# Minibinder interface review: an archaeal DUF59 domain-containing protein

Target sequence: MSTEQVDVREVQRQVSKVVDPEIGMPIVEMNLIDKLDIKGGEVDVEYHATTQYCPPVFALKISQDIRDGLMQVKGVNSVKVVVTGHYFADAINRQVNKPSTDQGAPPAEAPKQ

Starting binder: GNYMKKFKTLNELMDYIVEQVEDEIEDPDEKREVREIILEVLEKVKGSEDGIYFSDYQINGMAEFLLYIKNQ

This is the structural model for those sequences.
């Protein structure tokens, strides 16, 4: 029964490892996380940027670190990460949540050429 | 510190950002996509009473992001 369920404590542990690369402080200690929702094998995370003006590459790295960490958790099949409160939020969110990257494509086989 | 640059209009800010990135993007379709992203961003920007202010640090961060996502 529990073999396919996501371990909430491991999800929280992975999120707690994520730091703001500009400041070097865990984003959980900065109170940036607004939503952490686990539905089956799907994890949704929402967080807000410290300022609309921060370099978008740092917000992108935060989003990627959240996604990469959560994809390591047993039972997690997909991760959606949304940053809010940033001028580049839409572009960042599109980059992190690209459907073809997130849809569990099988490992590519070498083409026979 | 970060020294703020003043822009009178969103178009001035857009042109300045574009100047930082377009010479490194050869594909015309990719240039257009970058301009569309910048416009999407600038539609959200609120100026102050006497202009729009961004530092070189902020603008360079925007340019680095745009080049990163287009060079992947």
């Amino acid at each position: 029964m529990s073999t396919e369920q996501v371990d909430v404590r491991e999800v929280q542990r992975q999120v707690s490892k994520v730091v703001d690369p500009e400041i070097g402080m865990p984003i959980v200690e900065m109170n940036l996380i607004d939503k952490l929702d686990i539905k089956g094998g799907e994890v949704d995370v929402e967080y807000h940027a410290t300022t609309q003006y921060c370099p978008p590459v740092f917000a992108l790295k935060i989003s990627q670190d959240i996604r990469d960490g959560l994809m390591q958790v047993k039972g997690v099949n997909s991760v959606k990460v949304v940053v809010t409160g940033h001028y580049f939020a839409d572009a960042i969110n599109r980059q992190v949540n690209k459907p073809s990257t997130d849809q569990g494509a099988p490992p590519a086989e070498a083409p026979k050429q | 510190g970060n020294y703020m640059k003043k822009f009178k209009t969103l178009n001035e800010l857009m042109d300045y950002i574009v100047e930082q990135v377009e010479d490194e993007i050869e594909d015309p379709d990719e240039k257009r996509e970058v301009r569309e992203i910048i416009l999407e961003v600038l539609e959200k920007v609120k100026g102050s009473e006497d202009g729009i202010y961004f530092s070189d640090y902020q603008i360079n961060g925007m340019a680095e992001f745009l080049l990163y996502i287009k060079n992947q």

All structures and outcomes here are computed rather than measured, and each effect comes from comparing predicted interfaces.

## The surface around the target's Tyr87 and Phe88

The Val41Gly candidate is set against the starting design, and its predicted binding is superior. Val41, in binder helix 2, packs against the target's Tyr87 and Phe88, whereas glycine only grazes them. Binder Leu42 and Met62 now reach Tyr87, and binder Glu64 meets target Val57. Binder Lys44 and Val45 leave Tyr87, and Lys44 loses its salt bridge to target Asp90. Removing the branched side chain probably lets the aromatic pair settle better against the binder. This becomes the running best.

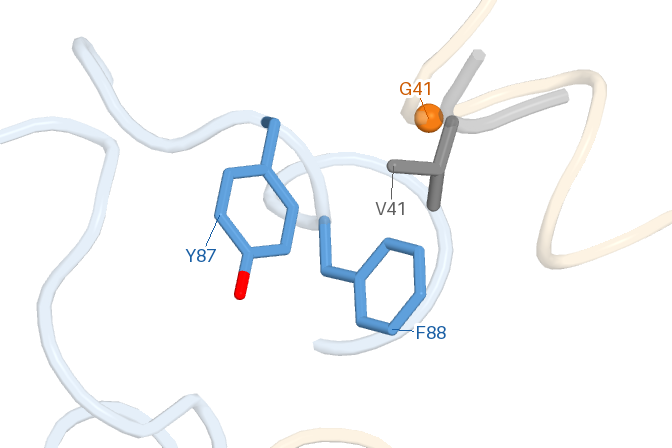
Val41Gly beside target Tyr87 and Phe88, with the old side chain in gray, the new in orange and target residues in blue, as in all close-ups. Dashes in these pictures mark polar contacts in a single prediction; the discussion ignores those that don't recur across predictions.

Taken together, Gly41Ala, Phe54Ile and Met62Gln appear to strongly disfavor binding in the model. No reliable complex emerges. In the running best, all three positions face the target's aromatic rings: Gly41 and Met62 at Tyr87 and Phe88, and Phe54, in strand 2, at Tyr53. Crowding, a lost ring or added polarity could each be responsible.

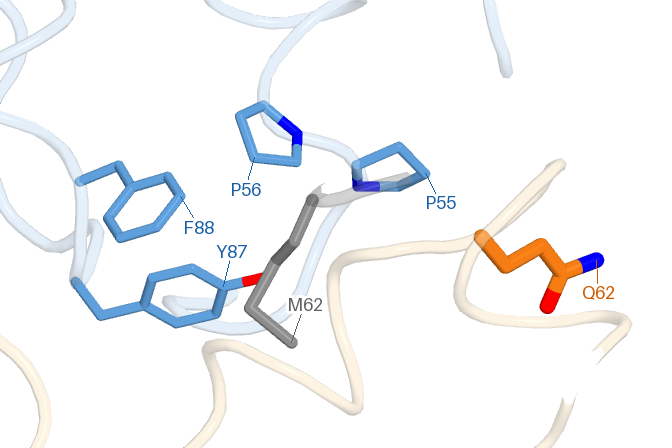
Met62Gln, laid onto the earlier design's pose, with target Pro55, Pro56, Tyr87 and Phe88.

If Ile37Ala and Phe65Leu are applied to the binder, predicted binding goes down sharply. The model cannot place the binder with confidence. Before mutation, Ile37 in helix 2 sits near target Phe88, and Phe65 in helix 3 lies against target Pro56, Leu60, Phe88, Ala91 and Ile92. Both replacements remove nonpolar bulk, but this candidate cannot separate their effects.

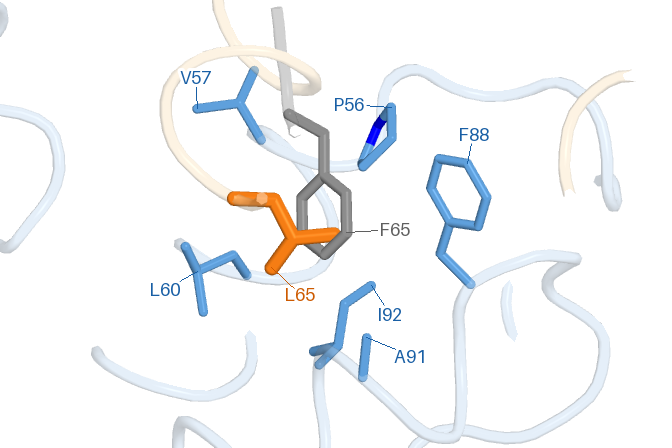
Phe65Leu among target Pro56, Val57, Leu60, Phe88, Ala91 and Ile92.

## Contacts near the target's Glu22, Tyr53 and Asp90

Two mutations are made to the binder, Lys6Glu and Tyr57Lys, and the predicted outcome for binding is a decline. Position 6, in strand 1, has no lasting target contact in either form. Tyr57, in helix 3, hydrogen-bonds to target Glu22 and rests on target Pro55. Lysine makes a salt bridge with Glu22 but gives up the proline contact, and binder Leu42 leaves target Tyr87. An exposed charge pair may be poor compensation for ring packing, although Lys6Glu could also contribute.

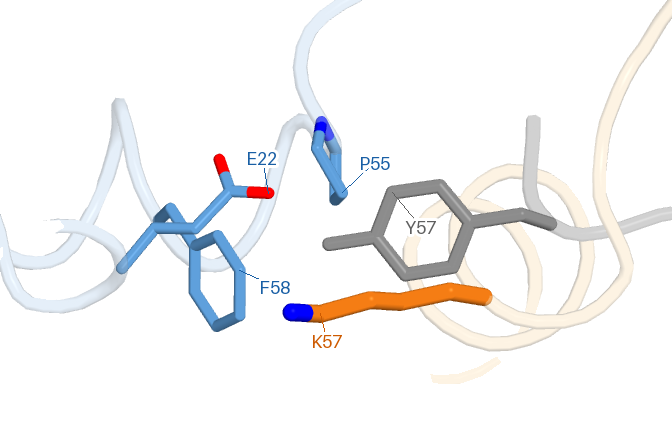
Tyr57Lys with target Glu22, Pro55 and Phe58.

With Phe54Pro, Gln58Pro and Met62Gln, the binder's predicted affinity falls steeply. No dependable pose remains. The original residues line the target's Tyr53, Tyr87 and Phe88, with Gln58 touching only lightly. Proline lacks a backbone hydrogen-bond donor, so it may disrupt both strand 2 and helix 3. Met62Gln again appears with other mutations, leaving its own effect unknown.

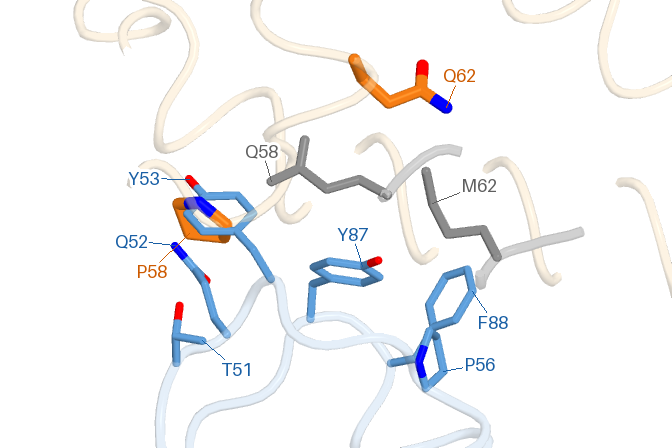
Met62Gln and Gln58Pro, laid onto the earlier design's pose, near target Tyr53, Pro56, Tyr87 and Phe88.

The candidate carrying Glu40Phe and Gln72Ala is set against the running best, and its modelled binding is inferior. Glu40, in helix 2, forms a salt bridge with target Arg94 while sitting near the like-charged target Asp90. Phenylalanine removes that repulsion and lies against Asp90, but forfeits the bridge, plausibly a poor trade on a charged surface. At the binder's C-terminus, Gln72 and alanine both merely brush target Gln95 and Lys98.

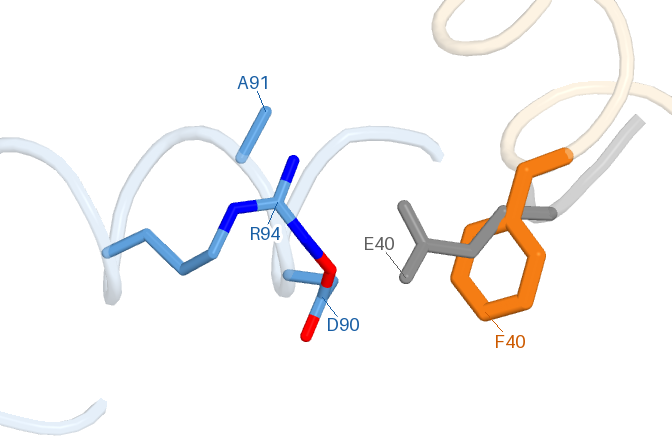
Glu40Phe with target Asp90, Ala91 and Arg94.

## The target-facing side of helix 3

In combination, Met62Leu and Ile69Glu appear to heavily disfavor binding in the prediction. The complex has no trustworthy arrangement. In the running best, Met62 packs against target Tyr87 and Phe88, and Ile69 against target Gln95. Branched leucine may fit less readily than flexible methionine, and glutamate puts charge on a packing surface, but neither explanation is tested separately.

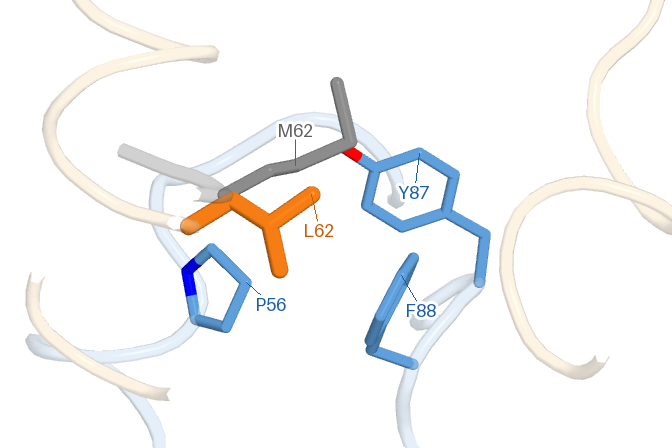
Met62Leu with target Pro56, Tyr87 and Phe88.

If Phe65Leu alone is applied, computed binding goes down a long way. Leucine keeps the contacts with target Pro56, Leu60, Phe88 and Ile92 but no longer reaches Ala91. The Lys44 salt bridge to target Asp90 returns, and binder Val45 and Phe54 meet target Tyr87, without offsetting the loss. This hydrophobic patch seems to need the breadth of a ring. The mutation could account for much of the earlier result with Ile37Ala.

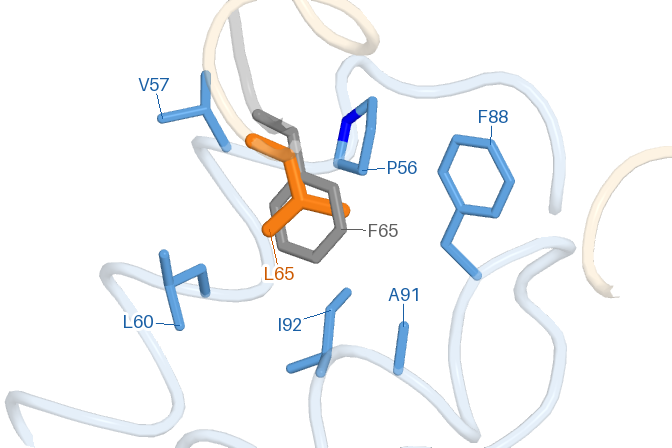
Phe65Leu against target Pro56, Val57, Leu60, Phe88, Ala91 and Ile92.

The binder next receives Gln58Ser, and the predicted outcome is a large decline in binding. Gln58 only skims target Tyr53 and Tyr87, while serine hydrogen-bonds to the Tyr53 backbone. Binder Phe54 gains target Tyr87 and Met62 gains target Pro56, but Leu42 loses Tyr87. These contacts do not explain so large a drop, and they show that an added hydrogen bond is no guarantee of progress.

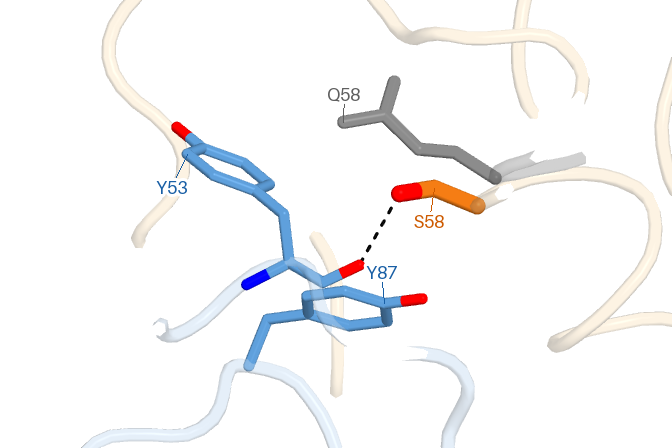
Gln58Ser with target Tyr53 and Tyr87.

## Residues flanking the central patch

With Ile38Arg, Tyr57Phe and Tyr68Ala, expected affinity falls markedly. The model finds no convincing pose. Arginine introduces a large, charged group in helix 2 beside target Phe88. Phenylalanine lacks the hydroxyl Tyr57 can offer target Glu22, and alanine removes the side chain with which Tyr68 covers target Leu60 and hydrogen-bonds to target Gln64. Any of these could matter.

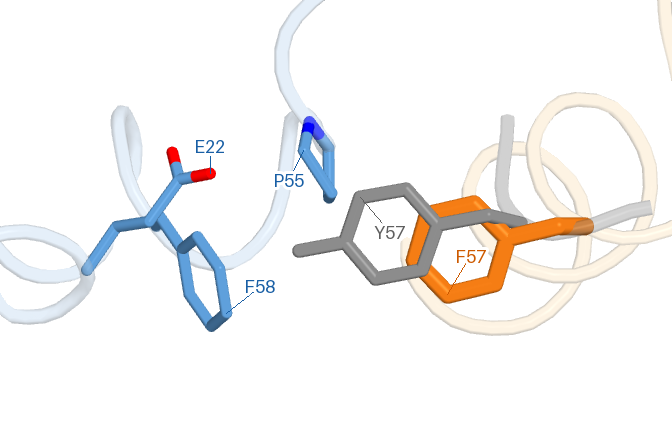
Tyr57Phe with target Glu22, Pro55 and Phe58.

Set against the running best, the Leu42Arg, Tyr68Gln and Ile69Val candidate has far inferior predicted binding. Its placement on the target is again uncertain. The three original residues pack against target Tyr87, Leu60 and Gln95, respectively. Making two of them polar and shortening the third probably erodes packing on both binder helices.

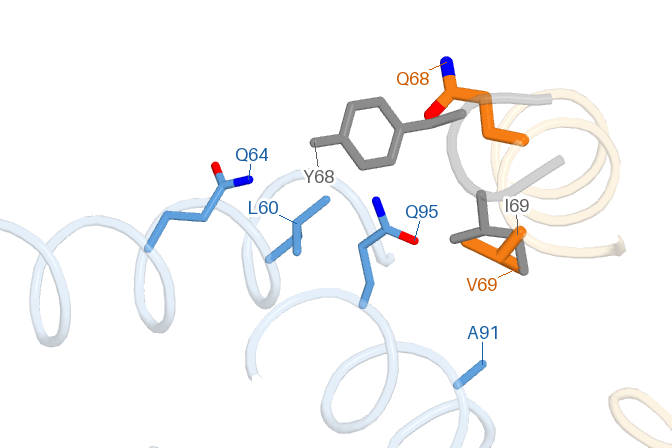
Tyr68Gln and Ile69Val with target Leu60, Gln64, Ala91 and Gln95.

Taken on its own, Phe54His appears to disfavor binding in the model. Phenylalanine packs against target Tyr53, but the smaller, more polar histidine makes only glancing contact with Tyr53 and Tyr87. Binder Glu64 also leaves target Val57. Gains elsewhere, including the salt bridge from binder Lys44 to target Asp90, do not compensate. The site seems to prefer a nonpolar ring.

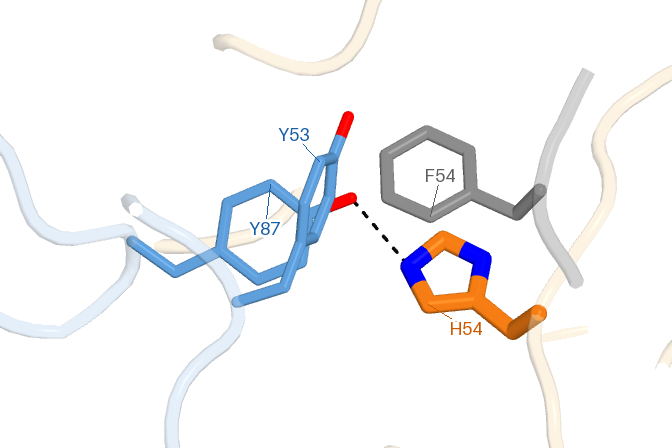
Phe54His with target Tyr53 and Tyr87.

## Close approaches to the target's Pro55 and Tyr87

If Lys46Pro and Gly61Ser are applied, predicted binding goes up. Lys46, in the loop after helix 2, has no stable target contact, while proline lightly touches target Gln52. In helix 3, Gly61 sits loosely beside target Pro55, Pro56 and Val57, and serine packs against Pro55. Filling a small gap and stiffening the loop may both help, though their shares are unknown. Both mutations join the running best.

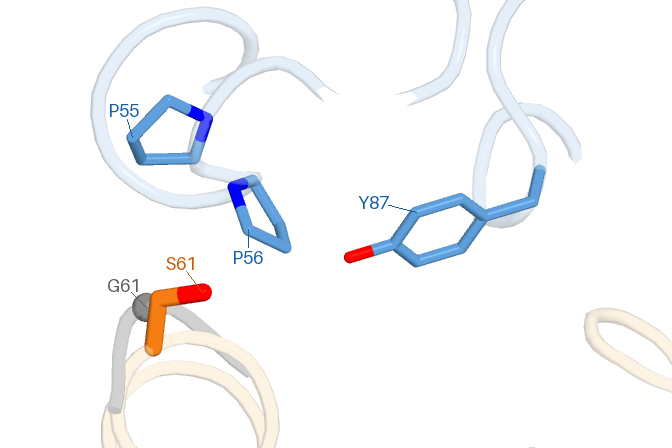
Gly61Ser with target Pro55, Pro56 and Tyr87.

The binder is given Gly41Val, restoring the starting residue, and the computed outcome for binding is a steep decline. Valine regains target Tyr87 and Phe88, and binder Ile37 packs against Phe88. However, the pose shifts, and binder Leu42 and Met62 both lose Tyr87. This supports the inference that bulk at position 41 obstructs a better fit, so glycine stays.

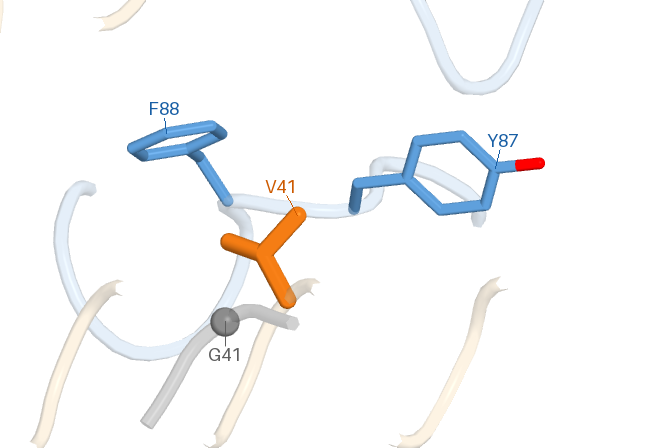
Gly41Val with target Tyr87 and Phe88.

## Helix 3 and the binder's C-terminus

With Gln72Asn, the binder's predicted affinity rises. Glutamine hardly touches target Gln95. Asparagine forms hydrogen bonds through its backbone to target Gln95 and Lys98, and also bonds to the backbone of target Gly104. The shorter amide may let the terminus nestle against this polar stretch. The mutation is carried forward.

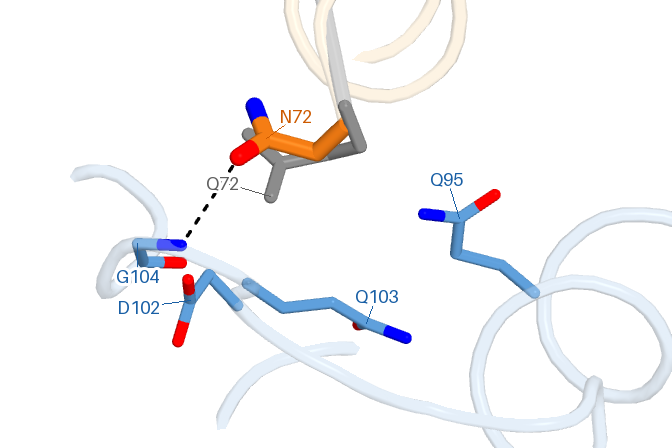
Gln72Asn, with the old binder laid onto the new pose, beside target Gln95, Asp102, Gln103 and Gly104.

The Gln58Glu, Met62Ala and Leu66Met candidate is set against the running best, and its predicted binding is superior. Glu58 packs against target Tyr53, which glutamine only skimmed. Ala62 largely withdraws from target Tyr87 and Phe88, while Met66, a helical turn away, reaches Phe88 where leucine had no steady contact. Binder Lys44 engages target Gln52 and Asp90, and Phe54 gains Tyr87, although Phe65 loses target Leu60. Redistributing bulk along the helix may suit the aromatic rings better, but no single mutation can take the credit. All three are kept.

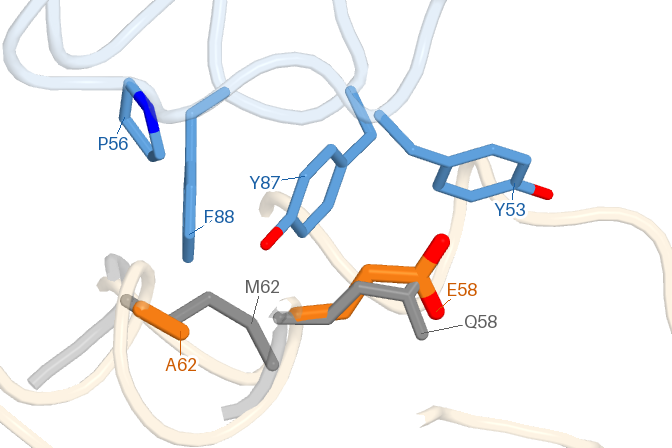
Met62Ala and Gln58Glu with target Tyr53, Pro56, Tyr87 and Phe88.

## What the target wants from a binder

The best design carries Val41Gly, Lys46Pro, Gln58Glu, Gly61Ser, Met62Ala, Leu66Met and Gln72Asn. Its interface is modelled with confidence, and it is predicted to bind far better than the starting design.

Final binder: GNYMKKFKTLNELMDYIVEQVEDEIEDPDEKREVREIILEGLEKVPGSEDGIYFSDYEINSAAEFMLYIKNN

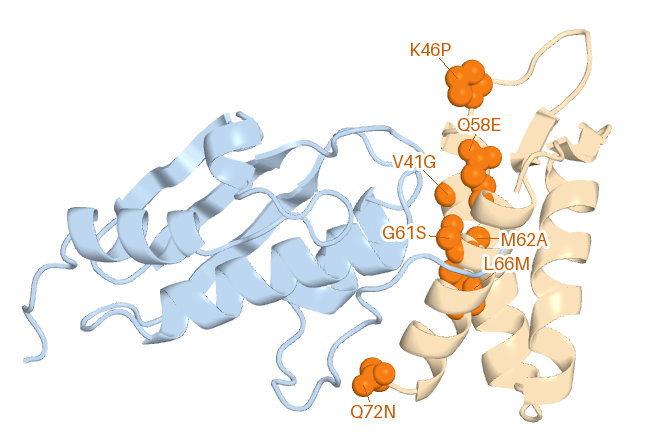
The whole final complex, with the target in pale blue, the binder in pale orange and side chains that differ from the start as orange spheres.

The predictions favor a broad ring at binder position 65, covering target Pro56, Val57, Phe88, Ala91 and Ile92, and a nonpolar ring at position 54 against target Tyr53 and Tyr87. They favor glycine at position 41, apparently leaving room for binder Leu42 to reach Tyr87. Asparagine at position 72 anchors the terminus through hydrogen bonds.

Other preferences rest on combined mutations and are less certain. These include small side chains at binder positions 61 and 62, Glu58 against target Tyr53, Met66 against target Phe88 and Pro46 in the loop. The modelled interface also retains binder Tyr57 on target Pro55, Tyr68 on target Leu60 and Gln64, and Ile69 on target Gln95. Binder Glu40 and Lys44 complement target Arg94 and Asp90.

The predictions argue against valine at binder position 41, leucine at 65, histidine at 54 and serine at 58. More tentatively, they discourage prolines within strand 2 or helix 3, and trading nonpolar packing for charge.